# Mutating a minibinder against an ArsR family regulator

The target is a DNA-binding transcriptional regulator of the ArsR family, from Actinomycetes.

Target sequence: MTATDPRLRAMAHPVRLRMLSLMWSAPLSAAELARELDISHALASQHLRKLDTAGFVELVEVRAHRGGRERRYRTVRGTPLSDEQVGTPLVAESLAHNLRERAARRTRATAGVTTDAELWVAPEVWDDVRQRLAALMADLHDAAQVPHAPGTVRVGTTLMAFLLDEPTPAQSSRA

Starting binder: MTADEIYMKLESYVDRLERGGRLTREEVEEAAFLVKELIRKGKKVAALVILHNIEELLRAQAQ

Predicted starting complex, target first:
Amino acid sequence: MTATDPRLRAMAHPVRLRMLSLMWSAPLSAAELARELDISHALASQHLRKLDTAGFVELVEVRAHRGGRERRYRTVRGTPLSDEQVGTPLVAESLAHNLRERAARRTRATAGVTTDAELWVAPEVWDDVRQRLAALMADLHDAAQVPHAPGTVRVGTTLMAFLLDEPTPAQSSRA
Amino acid sequence: MTADEIYMKLESYVDRLERGGRLTREEVEEAAFLVKELIRKGKKVAALVILHNIEELLRAQAQ
């Protein structure tokens, strides 16, 4: 048994996942993250240091302010973790929590996409769909502008799609 | 303590364990208490994530 990858531990947290999303399109400071997430500056700084140590964010700007300096970080492009590592129950619990929080803030009477499915498809169909989903999400991320940019809308997405294990023969023997 | 202060304390224990440090028996007992307090203050998912991390790290040290 190998110990859990510290990078997975750093990412598999509902608040830290939200921080990574917020820092995707623009660098943000601990103070800006604290305000956006409604947490203390000290807690935001602690989370930010953990993400930085794990290699998920990078310092991109130091802005001078009266009496000090403001460090601003951005989410690193690319994935540091394998699909198997991201598919752990702890990541799923964090995503489920964020989905619930985002759904509570859904704008009423607007178009959206909602799906829930367990389907049987040919393996090549699944491979094609998986790749197209990844490309769509990459396109959305590439189009993202700075938070609160004029003329934009705030979009919440949470996506997991994966193969399911089949029950073992012992589990299916109750016939 | 506020939820944020409890959270910061618990995360400091995780940080120490990640660096190869140890928790005293008293600190383990305090961590358990603080997790329960975080749940009582409505931060159930965050509390469970931290609890999982502490348990896993302590388990790894015992090996």
């Amino acid at each position: 048994m190998t110990a859990t990858d510290p990078r997975l531990r750093a990412m598999a947290h509902p608040v830290r996942l939200r921080m990574l999303s917020l820092m995707w399109s623009a660098p943000l400071s601990a103070a800006e993250l604290a305000r956006e997430l409604d947490i203390s500056h000290a807690l935001a700084s602690q989370h930010l240091r953990k993400l930085d140590t794990a290699g998920f964010v990078e310092l991109v700007e130091v802005r001078a302010h009266r009496g000090g300096r403001e460090r601003r970080y951005r989410t690193v492009r690319g994935t540091p973790l394998s699909d198997e590592q991201v598919g752990t129950p702890l990541v799923a619990e964090s995503l489920a929590h964020n989905l619930r929080e985002r759904a509570a803030r859904r704008t009423r009477a607007t178009a959206g996409v909602t799906t829930d499915a367990e389907l049987w498809v040919a393996p090549e169909v699944w491979d094609d769909v998986r790749q197209r989903l990844a490309a769509l999400m990459a396109d959305l991320h590439d189009a993202a502008q700075v938070p609160h940019a004029p003329g934009t809308v705030r979009v919440g997405t949470t996506l997991m799609a994966f193969l399911l294990d089949e029950p073992t023969p012992a589990q299916s023997s109750r016939a | 303590m506020t939820a944020d202060e409890i959270y910061m304390k618990l995360e400091s224990y995780v940080d120490r364990l990640e660096r190869g440090g140890r928790l005293t028996r008293e600190e383990v007992e305090e961590a358990a208490f603080l997790v329960k307090e975080l749940i009582r203050k409505g931060k159930k998912v965050a509390a469970l994530v931290i609890l999982h991390n502490i348990e896993e790290l302590l388990r790894a040290q015992a090996q």

All structures and changes in binding described here were predicted by computer, and none was measured in the lab.

## Binder helix 1 and the end of helix 3

Design 1 changed Glu11 to Lys in helix 1. The starting binder, the current lead by default, could not be placed reliably on the target, so none of its residues had known partners. The charge reversal gave a poorer predicted binder, and its placement was also uncertain.

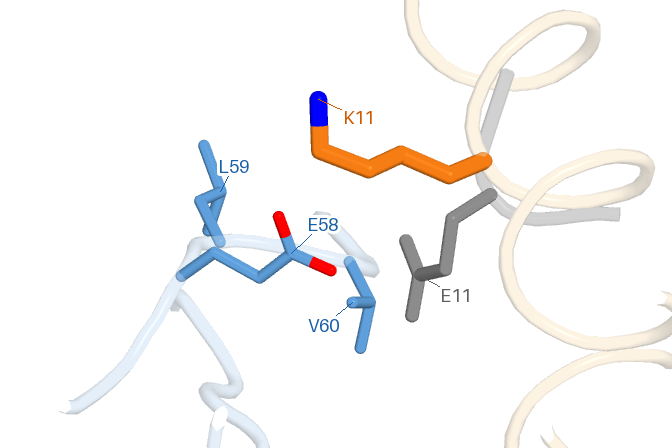
Binder Glu11 to Lys near target Glu58, Leu59 and Val60, with the old binder laid onto the new pose (old side chain gray, new one orange, target residues blue). Each close-up shows one of several predicted models, with close polar atoms joined by dashes; a bond that most other predictions lack is treated as absent in the text.

Design 2 combined Tyr7 to Leu and Met8 to Gln in helix 1 with His52 to Leu in helix 3, all without established contacts. It was a poorer predicted binder. No clear pose emerged, and the three effects could not be separated.

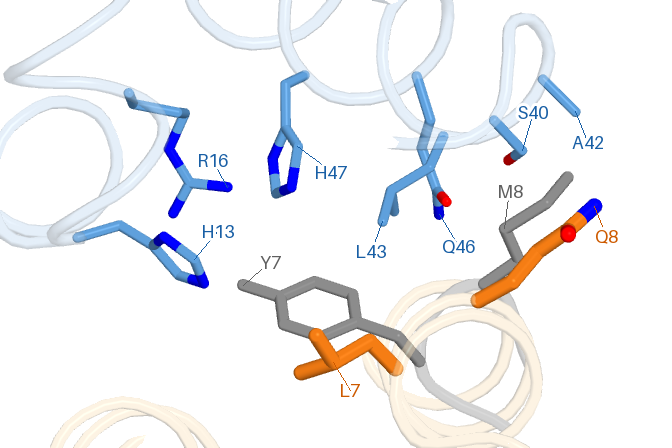
Binder Tyr7 to Leu and Met8 to Gln, with target His13, Leu43, Gln46 and His47.

In design 3, Ala60 to Glu replaced a small side chain of unknown role with an acid, late in helix 3. The result was an equivalent predicted binder, still without a defined position, and Ala60 stayed.

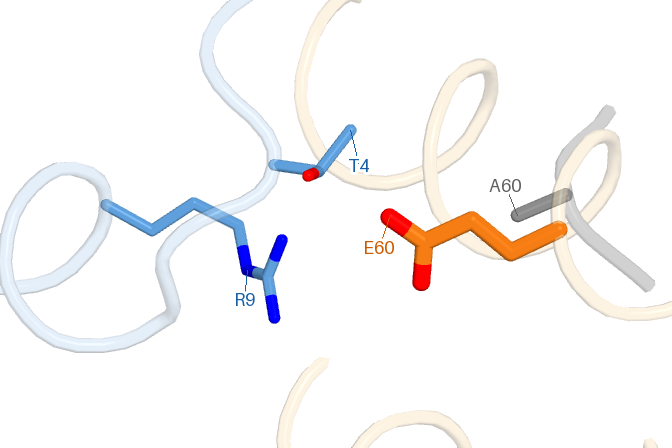
Binder Ala60 to Glu, with target Thr4 and Arg9.

One turn earlier, design 4 made Glu56 to Arg, reversing a charge with no identified partner. This produced a poorer predicted binder. The acid may have been useful, though the model was too uncertain to show how.

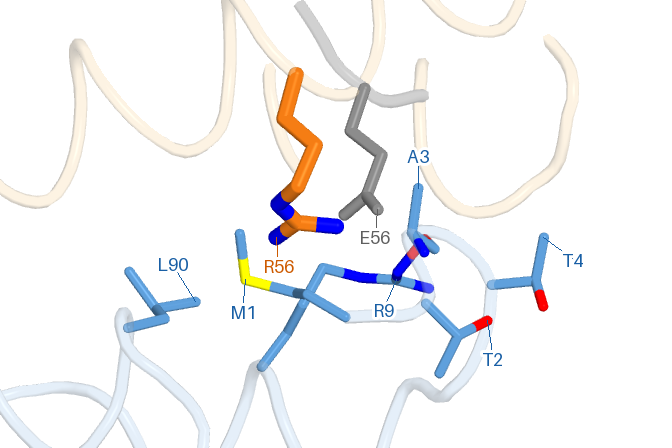
Binder Glu56 to Arg, with target Met1 to Thr4, Arg9 and Leu90.

Design 5, Glu18 to Asp, shortened an acid at the end of helix 1 whose contacts were unknown. A poorer predicted binder resulted, with no settled pose. Since the charge was kept, lost reach or the weaker helix preference of Asp might have been responsible.

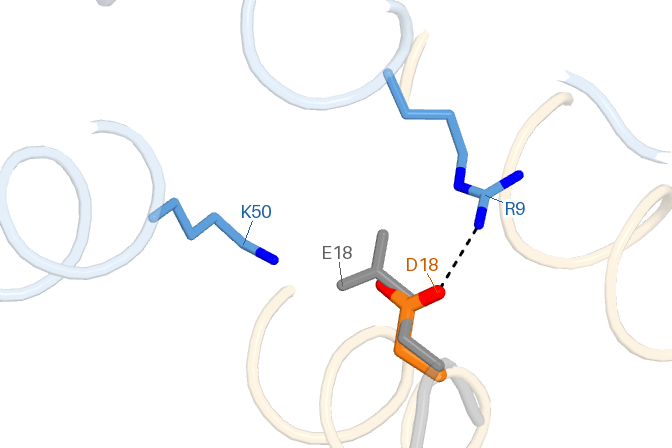
Binder Glu18 to Asp, with target Arg9 and Lys50.

Design 6 took the same Glu18 to Arg, a long, positive side chain. It too was a poorer predicted binder with unresolved contacts. Together, the two mutations suggested that both the length and the charge of Glu mattered.

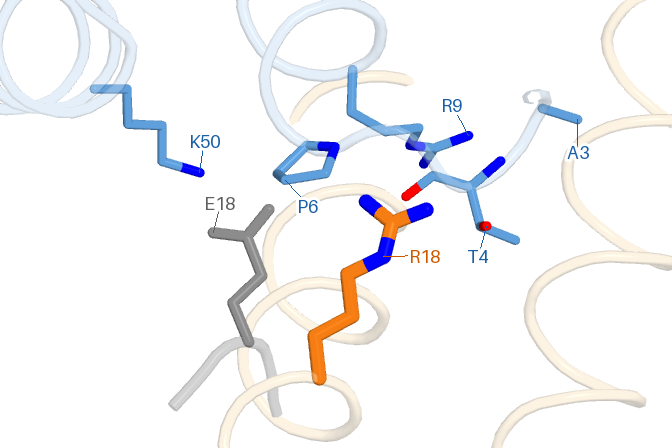
Binder Glu18 to Arg, with target Pro6, Arg9 and Lys50.

Design 7 returned to helix 3 with Glu56 to Trp, putting a large ring where the unpaired acid had been. It came out a poorer predicted binder and could not be positioned. Like Arg, Trp added bulk and removed the negative charge, and either could have hurt.

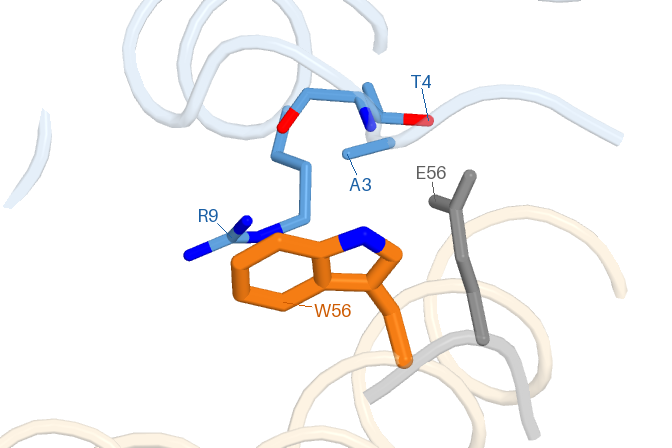
Binder Glu56 to Trp, with target Ala3, Thr4 and Arg9.

## The start of helix 1

Asp4 had no assigned partner when design 8 changed it to Ser, which is polar but neutral. This was a poorer predicted binder, with no dependable contacts to explain the loss.

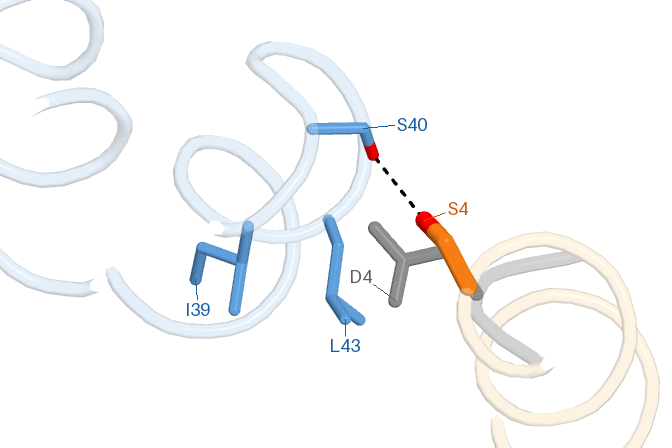
Binder Asp4 to Ser, with target Ile39, Ser40 and Leu43.

Design 9 tried a much larger residue there, Asp4 to Trp. Again the outcome was a poorer predicted binder of uncertain placement. Both replacements removed an acid that may have stabilized the helix's N-terminal end or helped it meet the target.

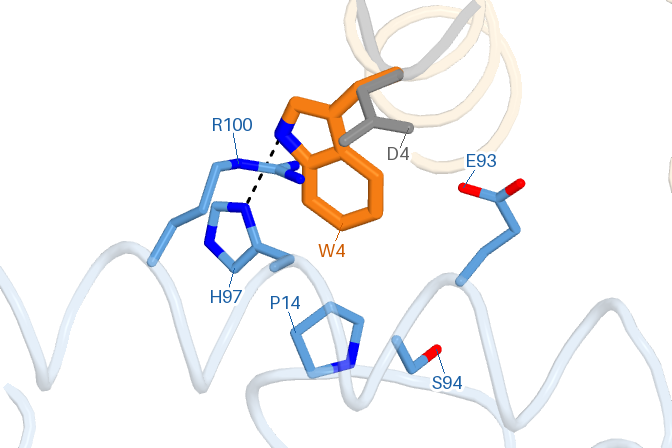
Binder Asp4 to Trp near target Pro14, Glu93, His97 and Arg100, with the old binder laid onto the new pose.

In design 10, Met8 to Ser cut back a long hydrophobic side chain whose neighbors were undetermined. The change made a poorer predicted binder. Lost packing surface was a plausible cause, but there was no trustworthy pose to confirm it.

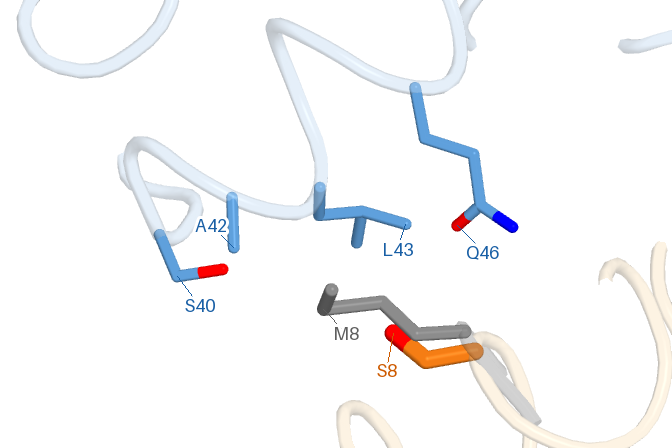
Binder Met8 to Ser, with target Ala42, Leu43 and Gln46.

## Along helix 3

Design 11 made Val45 to Leu, modestly enlarging a hydrophobic residue with no known contacts. It was neither a better nor a poorer predicted binder. The pose stayed undefined, and Val45 was retained.

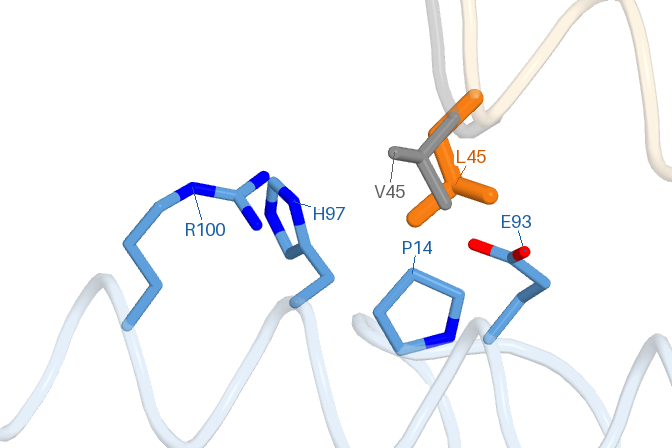
Binder Val45 to Leu, with target Pro14, Glu93, His97 and Arg100.

Asn53 to Leu, in design 12, exchanged an amide of unclear role for a hydrocarbon of similar size. That yielded a poorer predicted binder, for reasons the unreliable model could not reveal.

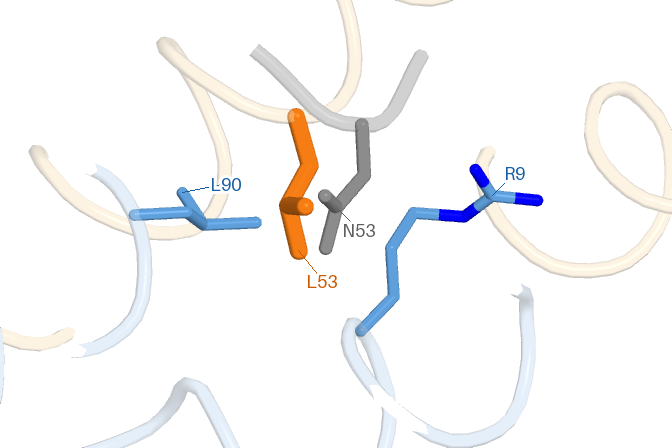
Binder Asn53 to Leu, with target Arg9 and Leu90.

Design 13 made the opposite exchange, Leu57 to Asn, at another position lacking defined contacts. It was also a poorer predicted binder without a firm pose. Asn is less hydrophobic and less suited to helices, so the fold itself may have suffered.

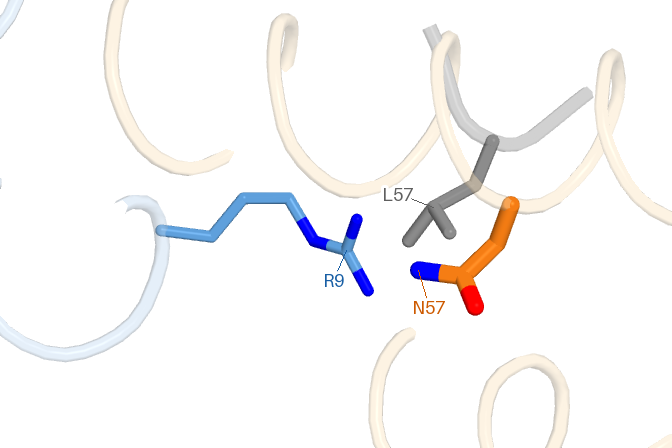
Binder Leu57 to Asn, with target Arg9.

## One face of helix 1

Design 14 combined Asp4 to Phe, Tyr7 to Pro and Glu11 to Leu, on a face whose partners were still unknown. The combination was a poorer predicted binder and did not dock convincingly. Proline could have disrupted the helix, but two acids were lost as well, so no single mutation could be blamed.

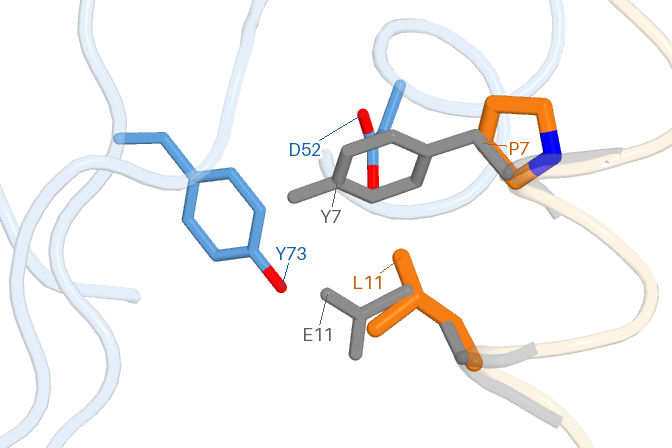
Binder Glu11 to Leu and Tyr7 to Pro near target Asp52 and Tyr73, with the old binder laid onto the new pose.

Design 15 changed only Tyr7 to Glu, replacing a ring that had no established contacts with an acid. It was a far better predicted binder and became the current lead. For the first time the complex had a well-defined pose, in which Glu7 hydrogen-bonded to target His13 and His47 and packed against target Leu43. The carboxylate probably anchored helix 1 by accepting hydrogen bonds from the histidines, which the earlier Leu and Pro side chains could not do.

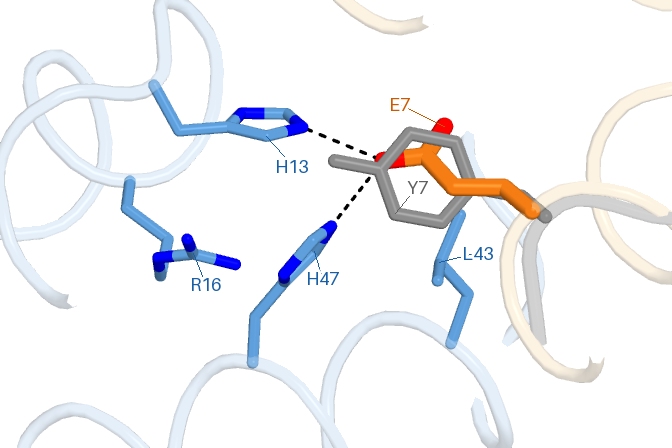
Binder Tyr7 to Glu, with target His13, Arg16, Leu43 and His47.

## Across the three helices

Design 16 added Arg19 to Glu, Val49 to Ile and Glu56 to Asp. In the current lead, Arg19 in helix 1 had no consistent target contact. In helix 3, Val49 rested on target His13, and Glu56 only grazed target Thr2, Ala3 and Thr4. This was a better predicted binder, and all three mutations were carried forward.

Asp56 packed on target Ala3, hydrogen-bonded to the backbone and side chain of Thr4, and formed a salt bridge with Arg9. Binder Ala60 also came to rest on Ala3. Ile49 lay against target Ala12, while Glu19 stayed out of contact. A short acid seemed to suit the target's N-terminal loop, consistent with the earlier losses from Arg and Trp, although its contribution was never isolated.

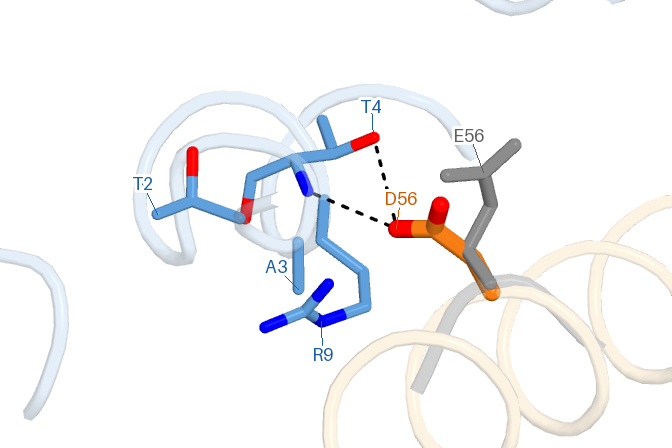
Binder Glu56 to Asp, with target Thr2, Ala3, Thr4 and Arg9.

Design 17 made Leu38 to Tyr in helix 2, where Leu had no lasting contact with the target. It was a comparable predicted binder and was not kept. Tyr38 also stayed clear of the target, which probably explained the tolerance, although binder Glu11 lost a backbone hydrogen bond to target Lys50.

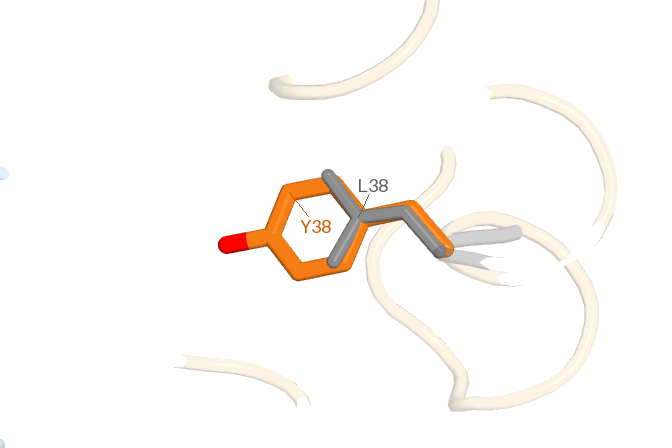
Binder Leu38 to Tyr, with no target residue near enough to draw.

Design 18 combined Met8 to Leu, Ile49 to Leu and Asn53 to Ser. Met8 had packed on target Ala42, Leu43 and Gln46, with a backbone hydrogen bond to Gln46. Ile49 had touched target Ala12, and Asn53 target Arg9. Together the mutations gave a poorer predicted binder, and the current lead stood.

Leu8 kept its packing on Ala42 and Gln46 but lost Leu43 and the hydrogen bond. Leu49 touched target Leu90 as well as Ala12, and Ser53 remained on Arg9. Elsewhere, binder Asp4 lost a hydrogen bond to target Ser40, and Glu11 lost its packing and backbone hydrogen bond with Lys50. Binder Glu11 and Asp15 gained contacts with target Gln46, and Glu18 a salt bridge with Lys50. Helix 1 appeared to have shifted to a less favorable seat, perhaps for want of Met8, though any of the three mutations could have contributed.

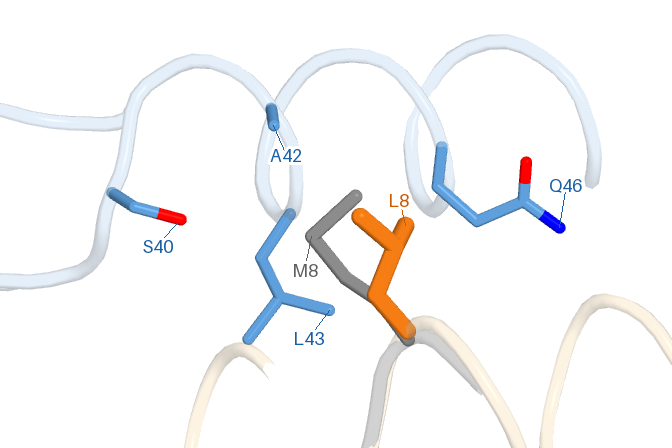
Binder Met8 to Leu, with target Ser40, Ala42, Leu43 and Gln46.

Design 19 changed Leu51 to Lys, at a helix 3 position with no persistent target contact. This proved a better predicted binder and became the current lead. Lys51 did not engage the target either, so its contacts did not explain the gain. An indirect effect on the binder's fold was possible.

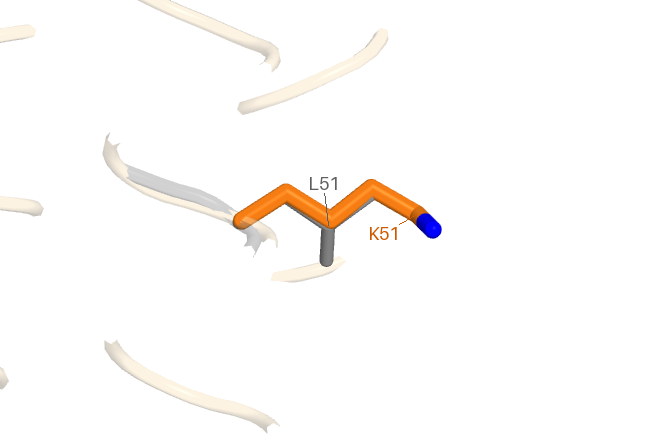
Binder Leu51 to Lys, with no target residue near enough to draw.

## The whole interface

Design 19 was the best overall, a far better predicted binder than the start, with a confidently modelled interface. It carried Tyr7 to Glu, Arg19 to Glu, Val49 to Ile, Leu51 to Lys and Glu56 to Asp.

Final binder: MTADEIEMKLESYVDRLEEGGRLTREEVEEAAFLVKELIRKGKKVAALIIKHNIEDLLRAQAQ

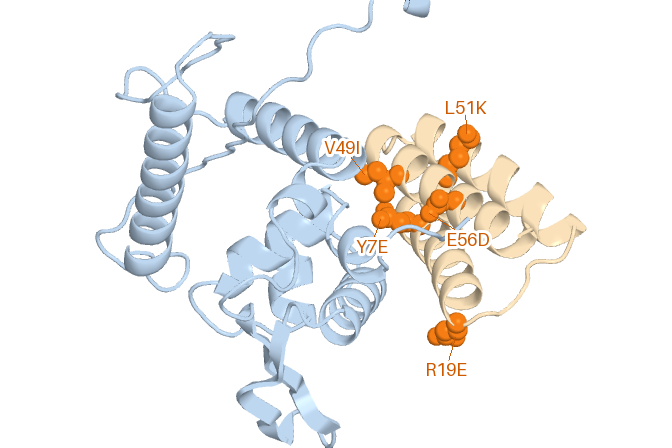
The final complex, with the target pale blue, the binder pale orange and the mutated side chains as orange spheres.

The predictions favored an acidic face on binder helix 1, above all Glu7 against target His13 and His47. In the final model, binder Asp4 hydrogen-bonded to target Ser40, Glu11 formed salt bridges with Arg16 and Lys50, Asp15 with Lys50, and Glu18 with Arg9. Among these acids, the long, flexible Met8 covered target Ala42, Leu43 and Gln46.

On helix 3, the predictions favored a short acid at position 56, beside target Ala3 and Thr4, though its salt bridge with Arg9 was absent from the final model. Hydrophobic residues supplied much of the packing: binder Val45 on target Pro14 and His97, Ile49 on Ala12, Leu57 on Arg9, and Ala60 on Ala3. Binder His52 rested on target Leu90, Asn53 on Arg9, and Arg59 and Gln63 on Met1. Away from the interface, Lys was preferred to Leu at position 51.

The predictions disfavored replacing the acids at binder positions 4, 11 and 18, shrinking Met8 to Ser, putting Arg or Trp at 56, and swapping polarity at 53 or 57. Those warnings came from designs with uncertain poses, so they were less secure than the preference for Glu7, although most fitted the final interface.